# Antibody binding to a DRBM domain-containing protein

The binder covers a patch of β-strands, helix ends and connecting loops on a DRBM domain-containing protein from Trifolieae. This surface mixes hydrophobic and polar side chains with exposed backbone groups.

Target sequence: MYKAQLQELCQRQMWNLPKYSTQQNGGLPHNPSFKASVVVNGVTFITSDAFKTTKEAQNQAALVAFTNLSSSPPSGTLSLHVFALFP

Starting antibody Fv: VH: QVQLQESGPGLVKPSQTLSLTCTVSGDSRSVPQWNWIRQPPGKGLEYIGYIFRSGNANYNPSLKSRVTISRDTSKNQFSLKLSSVTAADTAVYYCASNGLSYWGQGTLVTVSS VL: DVVMTQTPLSLPVTLGQPASISCKSSQSLVGGGGVILLNWFQQRPGQSPKRLISLASDRDSGVPDRFSGSGSGTDFTLKISRVEAEDVGVYYCWQDLYEKQTFGQGTKLEIK

Backbone model:
């Protein structure tokens, strides 16, 4: 979800597409833990929390990036109360 | 493609507020983050803080109580205010784009009675 | 604070010879996902700083390939394979991983 929104933002701004990196950050082989980063237009955004999958970690990095680079909250934010104040 | 230029008074008296503006020209849509850095004459670089185009800002903790960075997207400008200045705040002040990839030419601000 | 220690502070080099500048951080610069948030800047006499390298090893557009960055964890190196007269200036490392972003103290490169 958030990866797609970040990609759309980059396209609208004429920026290079987001570049993700993911690394296992602990856990056991049967219960791994992952963190991710994403680079957008020379700015790097990093997950502070670890996640069960690389997909979750990357999606969280995309959320961090989108929140800081956009004036609008991302669609489908799971833990946010979002009020549509404008069209 | 992007150019930044600092402006503001070159002389500020102790205890006053230093106020600088950075004007961004060229393709300003390509600059998601703006930064302030300073360099005392003959010395190294010190990072001050940044502001994202969204308005989210972050400051060097050692300066945080005295620093405000703000933006005016309608004018492609962002500003630095540093309160309660002393002679230790004399420096060349630079603005820079995302990741410090583009820098302004710098402006010297002298704090003197 | 993350202390960034550069060595040497003064680097006289014969024209055409290699140069190597060390930057050591007091804490790891490896962020989430394994990205290394270490950058190198060049400041020529009387000029603004210019970024050479980001992410420890990524050369900026327009930076000559005689400049290369390397390193991991806390130990980083900027290398110039063949020093040219235009390379005179002060070189800084910078970390942007931690809340207080910090520069090294600088390395002054001179032609001897």
């Amino acid at each position: 979800m958030y990866k797609a929104q970040l990609q759309e933002l980059c396209q609208r701004q004429m920026w290079n597409l987001p570049k993700y990196s993911t690394q296992q950050n602990g856990g056991l082989p049967h219960n791994p833990s992952f963190k991710a980063s994403v680079v957008v237009n020379g700015v790097t955004f990093i997950t502070s929390d670890a996640f069960k999958t690389t997909k979750e970690a990357q999606n969280q990095a995309a959320l961090v990036a989108f929140t800081n680079l956009s004036s609008s909250p991302p669609s489908g934010t799971l833990s946010l109360h979002v009020f549509a104040l404008f069209p | 493609q992007v150019q930044l230029q600092e402006s503001g008074p070159g002389l500020v008296k102790p205890s006053q507020t230093l106020s600088l503006t950075c004007t961004v020209s060229g393709d300003s849509r390509s600059v998601p983050q703006w930064n302030w850095i300073r360099q005392p004459p003959g010395k190294g670089l010190e990072y001050i803080g940044y502001i994202f185009r969204s308005g989210n800002a972050n400051y060097n903790p050692s300066l945080k109580s005295r620093v405000t960075i703000s933006r005016d997207t309608s004018k492609n400008q962002f500003s630095l205010k540093l309160s309660s200045v002393t002679a230790a705040d004399t420096a060349v002040y630079y603005c820079a784009s995302n990741g410090l990839s583009y820098w302004g030419q710098g402006t010297l601000v002298t704090v003197s009675s | 604070d993350v202390v960034m220690t550069q060595t040497p502070l003064s680097l006289p080099v014969t024209l055409g010879q290699p140069a190597s500048i060390s930057c050591k951080s007091s804490q790891s610069l490896v962020g989430g996902g394994g990205v290394i948030l270490l950058n190198w800047f060049q400041q020529r006499p009387g000029q603004s700083p210019k970024r050479l390298i980001s992410l420890a090893s990524d050369r900026d557009s327009g930076v000559p390939d005689r400049f290369s960055g390397s390193g991991s964890g806390t130990d980083f190196t900027l290398k110039i394979s063949r020093v040219e007269a235009e390379d005179v200036g002060v070189y800084y490392c910078w970390q942007d991983l931690y809340e207080k972003q910090t520069f090294g103290q600088g390395t002054k490169l001179e032609i001897k």

All structures and binding outcomes here are computer predictions, not measurements. Numbering is sequential along each chain. Binder residues are marked VH or VL, and unmarked residues belong to the target. Each trial modifies the best design so far, called the parent sequence.

## Trial 1

VH G99L with VL G32D — predicted effect: strongly unfavorable for binding. Both glycines sit close to the target, VH G99 in CDR-H3 beside G42 and V43, and VL G32 in CDR-L1 beside K35 and I46. The variant cannot be placed reliably, so crowding by the larger side chains is only a possible cause.

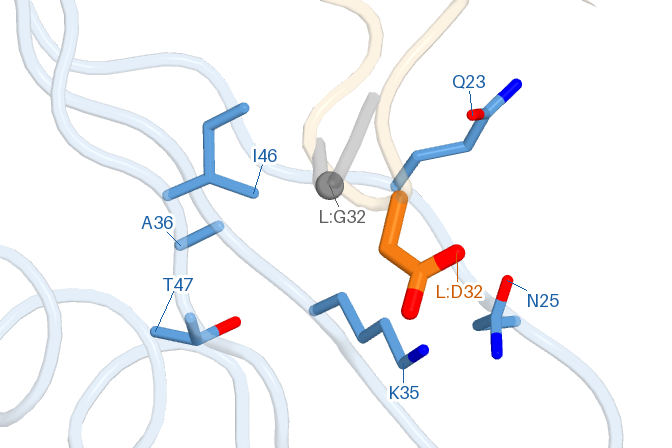
VL G32D near K35, A36 and I46, overlaid on the parent's pose, with the old side chain gray, the new one orange and target residues blue. The close-ups each come from a single predicted structure, whose polar contacts are dashed; some don't hold up in repeat predictions, and the text doesn't count them.

## Trial 2

Due to VH P32V and VH G99D, the modelled interaction is greatly reinforced. In CDR-H1, valine keeps proline's packing against W15 and L69, though not N41. VH D99 rests on V43 and hydrogen-bonds to the T44 backbone, while VH Q33 loses its packing on V43. The new bond to the strand may help, but the two effects are not separated. Both changes are carried forward.

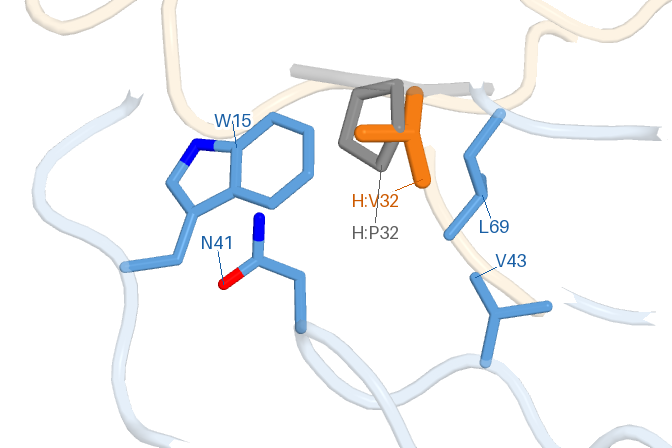
VH P32V beside W15, N41, V43 and L69.

## Trial 3

Combining VH D99E with VL G32A strengthens predicted binding to the target. Glutamate preserves the V43 and T44 contacts. Alanine trades glycine's backbone hydrogen bond to S37 for packing against K35 and I46, suggesting that a methyl group fits here. VH R53 also gains contact with L69, while VL L37 loses I46. Both changes join the parent sequence.

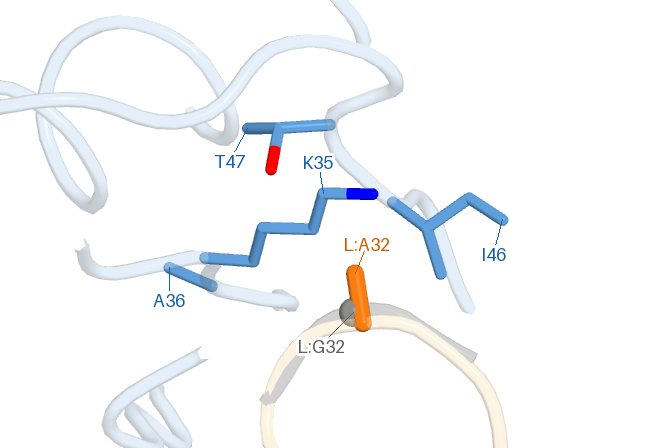
VL G32A beside K35, A36, I46 and T47.

## Trial 4

Against the parent sequence, VL V35I with VL E99A is predicted to bind about equally well. Isoleucine keeps valine's contact with S37 and also reaches T44, with no evident benefit. VL position 99, in CDR-L3, has no lasting target contact in either form. Neither change is kept.

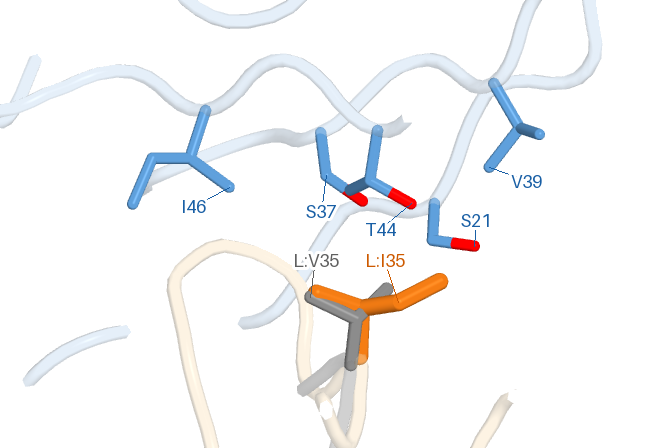
VL V35I near S37, T44 and I46.

## Trial 5

VH R29Y with VH Q33L — computed effect: strongly unfavorable for binding. VH R29 hydrogen-bonds to the Q13 backbone and, through its own backbone, to W15, whereas tyrosine only grazes them. VH position 33 stays marginal to V43. In CDR-H2, VH R53 loses packing and VH S54 loses a bond to N68, so the disturbance appears to spread between loops.

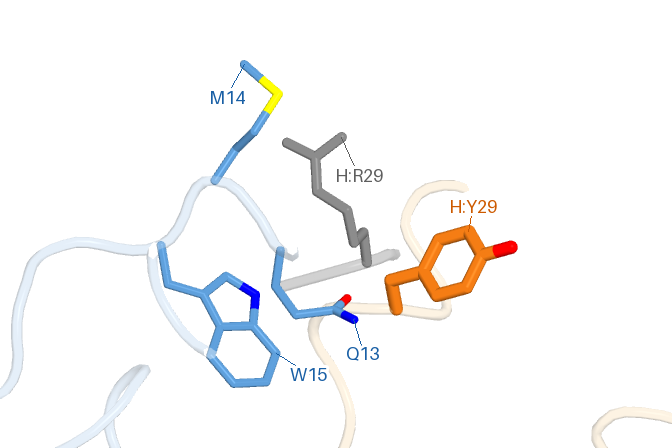
VH R29Y beside Q13, M14 and W15.

## Trial 6

With VL G31A and VL V35I, the predicted interaction is essentially undisturbed. Alanine brushes I46 where glycine has no stable contact, and isoleucine leans on T44 instead of S37. The extra carbon seems to offer little, and the parent sequence stays.

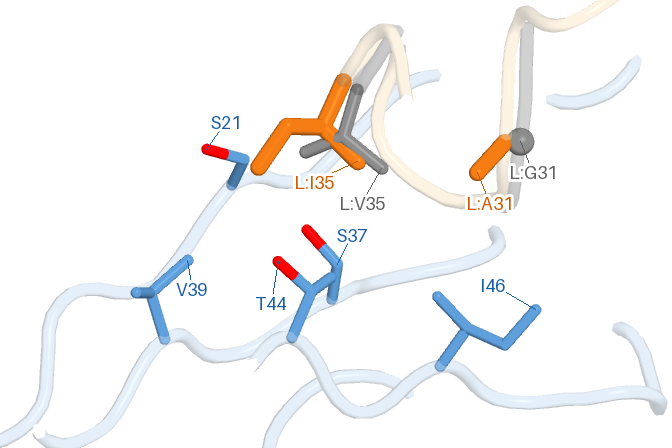
VL V35I and VL G31A near S37, T44 and I46.

## Trial 7

Pairing VH E99N with VL A32G greatly weakens predicted binding. Asparagine keeps glutamate's contacts and adds others with T44. Glycine, however, gives up K35 and I46 for a backbone pairing with T22. The binder shifts and CDR-H1 loses contacts with W15 and N41, which may outweigh the local gains.

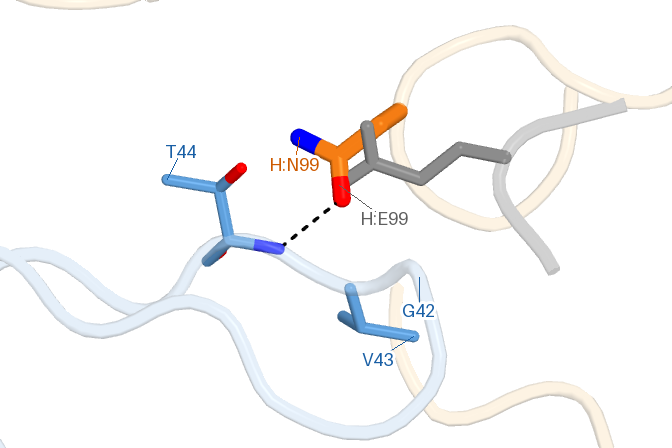
VH E99N beside G42, V43 and T44.

## Trial 8

Against the parent sequence, VH V32L with VH N56S is predicted to make a poorer binder. Leucine adds V40 and N41 to valine's contacts with W15, V43 and L69, and serine preserves the hydrogen bond to N68. The contacts do not explain the decline.

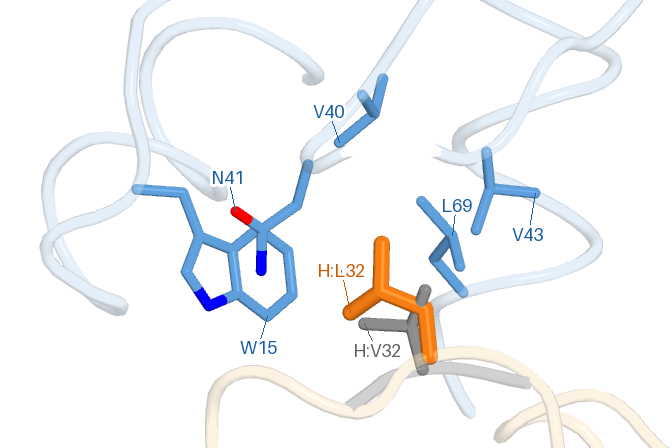
VH V32L among W15, V40, N41, V43 and L69.

## Trial 9

VH F52M with VL D96L — predicted effect: favorable for binding. Methionine retains phenylalanine's packing against F45 and N68 but leaves V43. VL position 96 makes no persistent target contact before or after. VH E99 and VL V35 gain contacts with T44, while VL G34 loses its bond to Q23. A flexible methionine may fit better, or removing the aspartate may help indirectly. Both changes are carried forward.

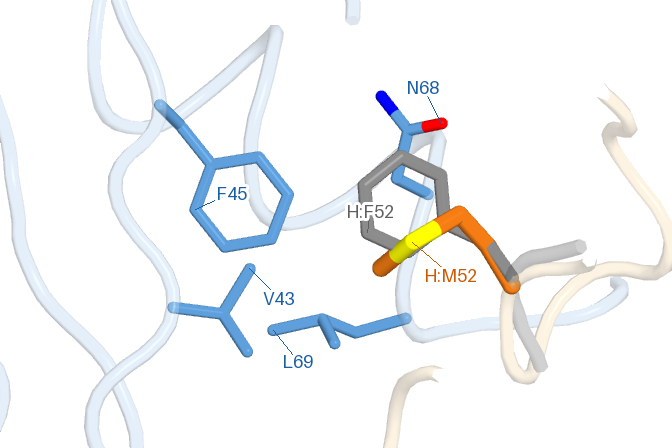
VH F52M beside V43, F45, N68 and L69.

## Trial 10

Due to VH S54G and VH E99N, the modelled interaction is severely undermined. Glycine keeps a backbone bond to N68 but lacks serine's packing and side-chain bond there. Asparagine still engages V43 and T44 and adds the G42 backbone, in a different overall pose. The missing hydroxyl and the shorter, neutral amide are both plausible causes.

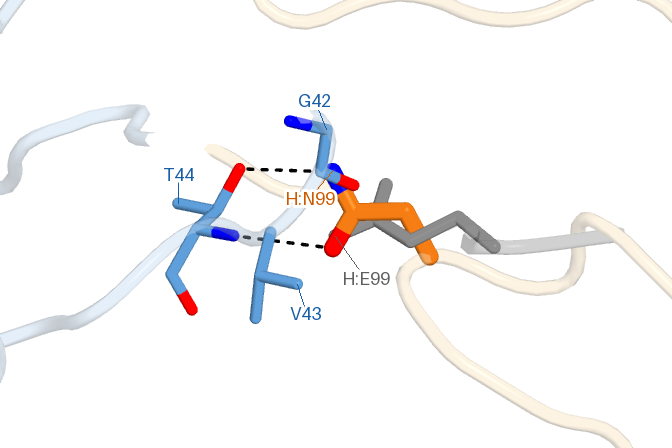
VH E99N near G42, V43 and T44.

## Trial 11

Introducing VH V32P and VL A32G sharply weakens predicted binding. These reversions replace the valine against W15, V43 and L69 and the alanine against K35 and I46. No dependable pose emerges, so the loss cannot be traced to particular contacts.

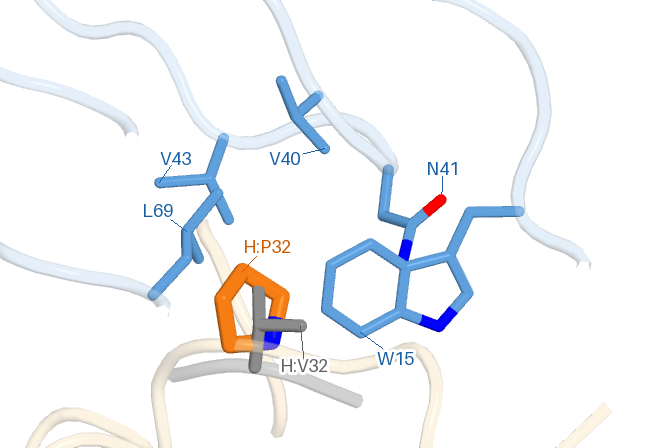
VH V32P near W15, V43 and L69, overlaid on the parent's pose.

## Trial 12

Against the parent sequence, VH R29T with VL A32R is expected to make a much poorer binder. Threonine loses the backbone bond to W15. VL R32 leaves alanine's site at K35, S37 and I46 to pair with the T22 backbone, perhaps because it is too large. The pose shifts, and CDR-H2 loses hydrogen bonds to Q13, N68 and L69.

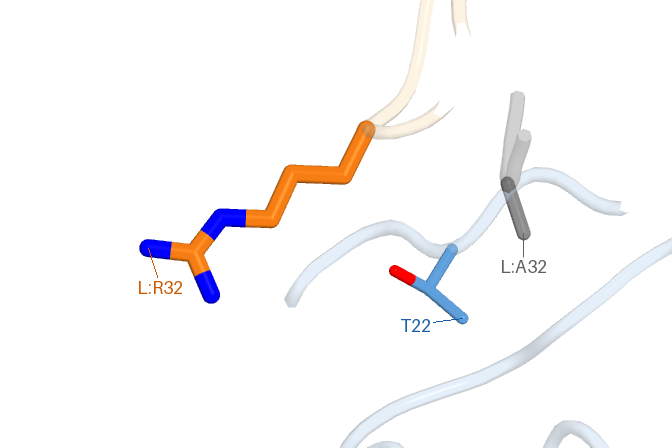
VL A32R beside T22, with the old binder overlaid on the new pose.

## Trial 13

VL G33S with VL L55Y — predicted effect: strongly unfavorable for binding. Both original residues only skim the target. Serine now lies against A36 and hydrogen-bonds to S37, while tyrosine, in CDR-L2, bonds to T44. These bonds may come at the expense of overall fit, since the binder shifts and loses the VH R29 bond to W15 and VL V35 packing on T44.

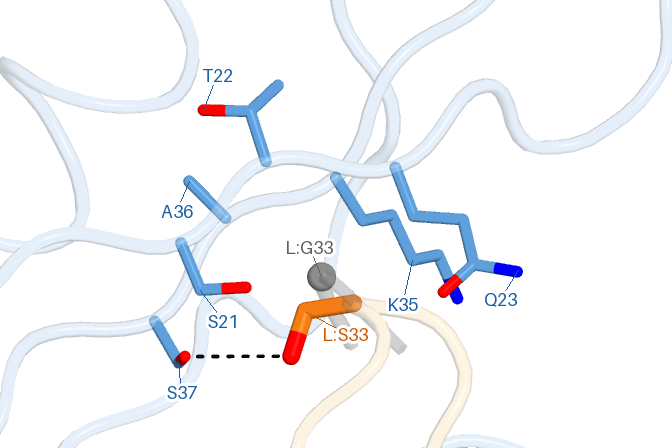
VL G33S near T22, Q23, A36 and S37.

## Trial 14

Due to VH E99N and VL A32G, now tried with VH M52 and VL L96 present, the computed interaction is severely undermined. Asparagine maintains contact with V43 and T44, but glycine again leaves K35 and I46 for T22, and the pose differs. The newer parent sequence does not rescue this pair.

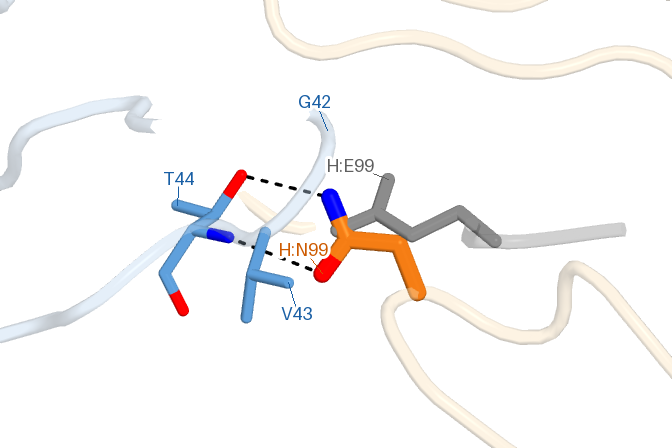
VH E99N alongside G42, V43 and T44.

## Trial 15

Combining VH S30L with VL A32N greatly weakens predicted binding. Leucine rests against W15 but forfeits serine's backbone bond to N41. Asparagine abandons alanine's site for the T22 backbone, in a different pose. Glycine and arginine can do the same, so bulk alone is unlikely to explain the move.

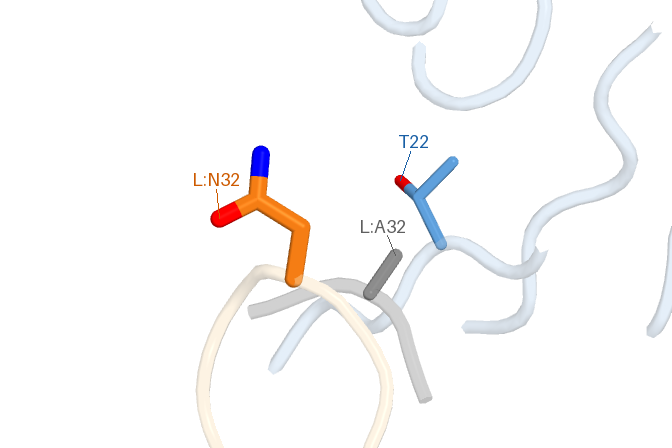
VL A32N beside T22, with the old binder overlaid on the new pose.

## The best design

The design from trial 9 is the best overall, with a confidently modelled interface and far better predicted binding than the start. It carries VH P32V, VH F52M, VH G99E, VL G32A and VL D96L.

Final sequence: VH: QVQLQESGPGLVKPSQTLSLTCTVSGDSRSVVQWNWIRQPPGKGLEYIGYIMRSGNANYNPSLKSRVTISRDTSKNQFSLKLSSVTAADTAVYYCASNELSYWGQGTLVTVSS VL: DVVMTQTPLSLPVTLGQPASISCKSSQSLVGAGGVILLNWFQQRPGQSPKRLISLASDRDSGVPDRFSGSGSGTDFTLKISRVEAEDVGVYYCWQLLYEKQTFGQGTKLEIK

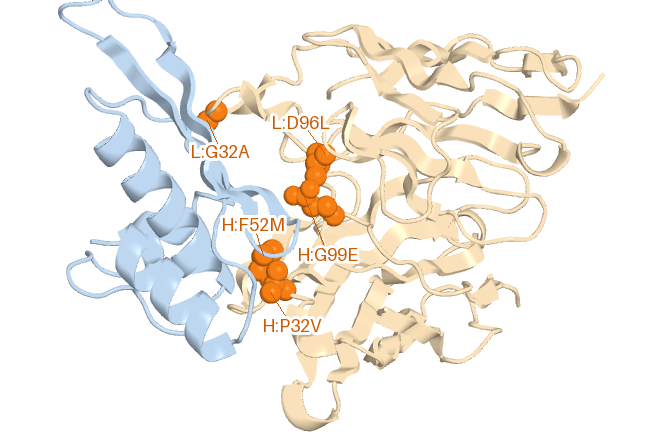
The final complex, with the target pale blue, the binder pale orange and side chains that differ from the start as orange spheres.

## What this target wants

The predictions favor moderately sized hydrophobic side chains: VH V32 against W15, V43 and L69, and VH M52 against F45 and N68. Hydrogen bonds surround this packing. VH R53 engages Q13, VH S54 and VH N56 engage N68, and VH N98 engages N41, while the backbones of VH R29 and VH S30 bond to W15 and N41.

Along the strands, the predictions favor an acidic residue at VH 99 reaching T44, and a small, nonpolar alanine at VL 32 against K35 and I46. VL V35 and VL L37 cover T44, and isoleucine appears tolerated at VL 35.

The predictions disfavor variants with asparagine at VH 99, leucine or proline at VH 32, or replacements for VL A32, VH R29, VH S30 or VH S54. All changes come in pairs, so these individual preferences are inferences. Extra local contacts do not improve predicted binding when the binder also moves from its pose.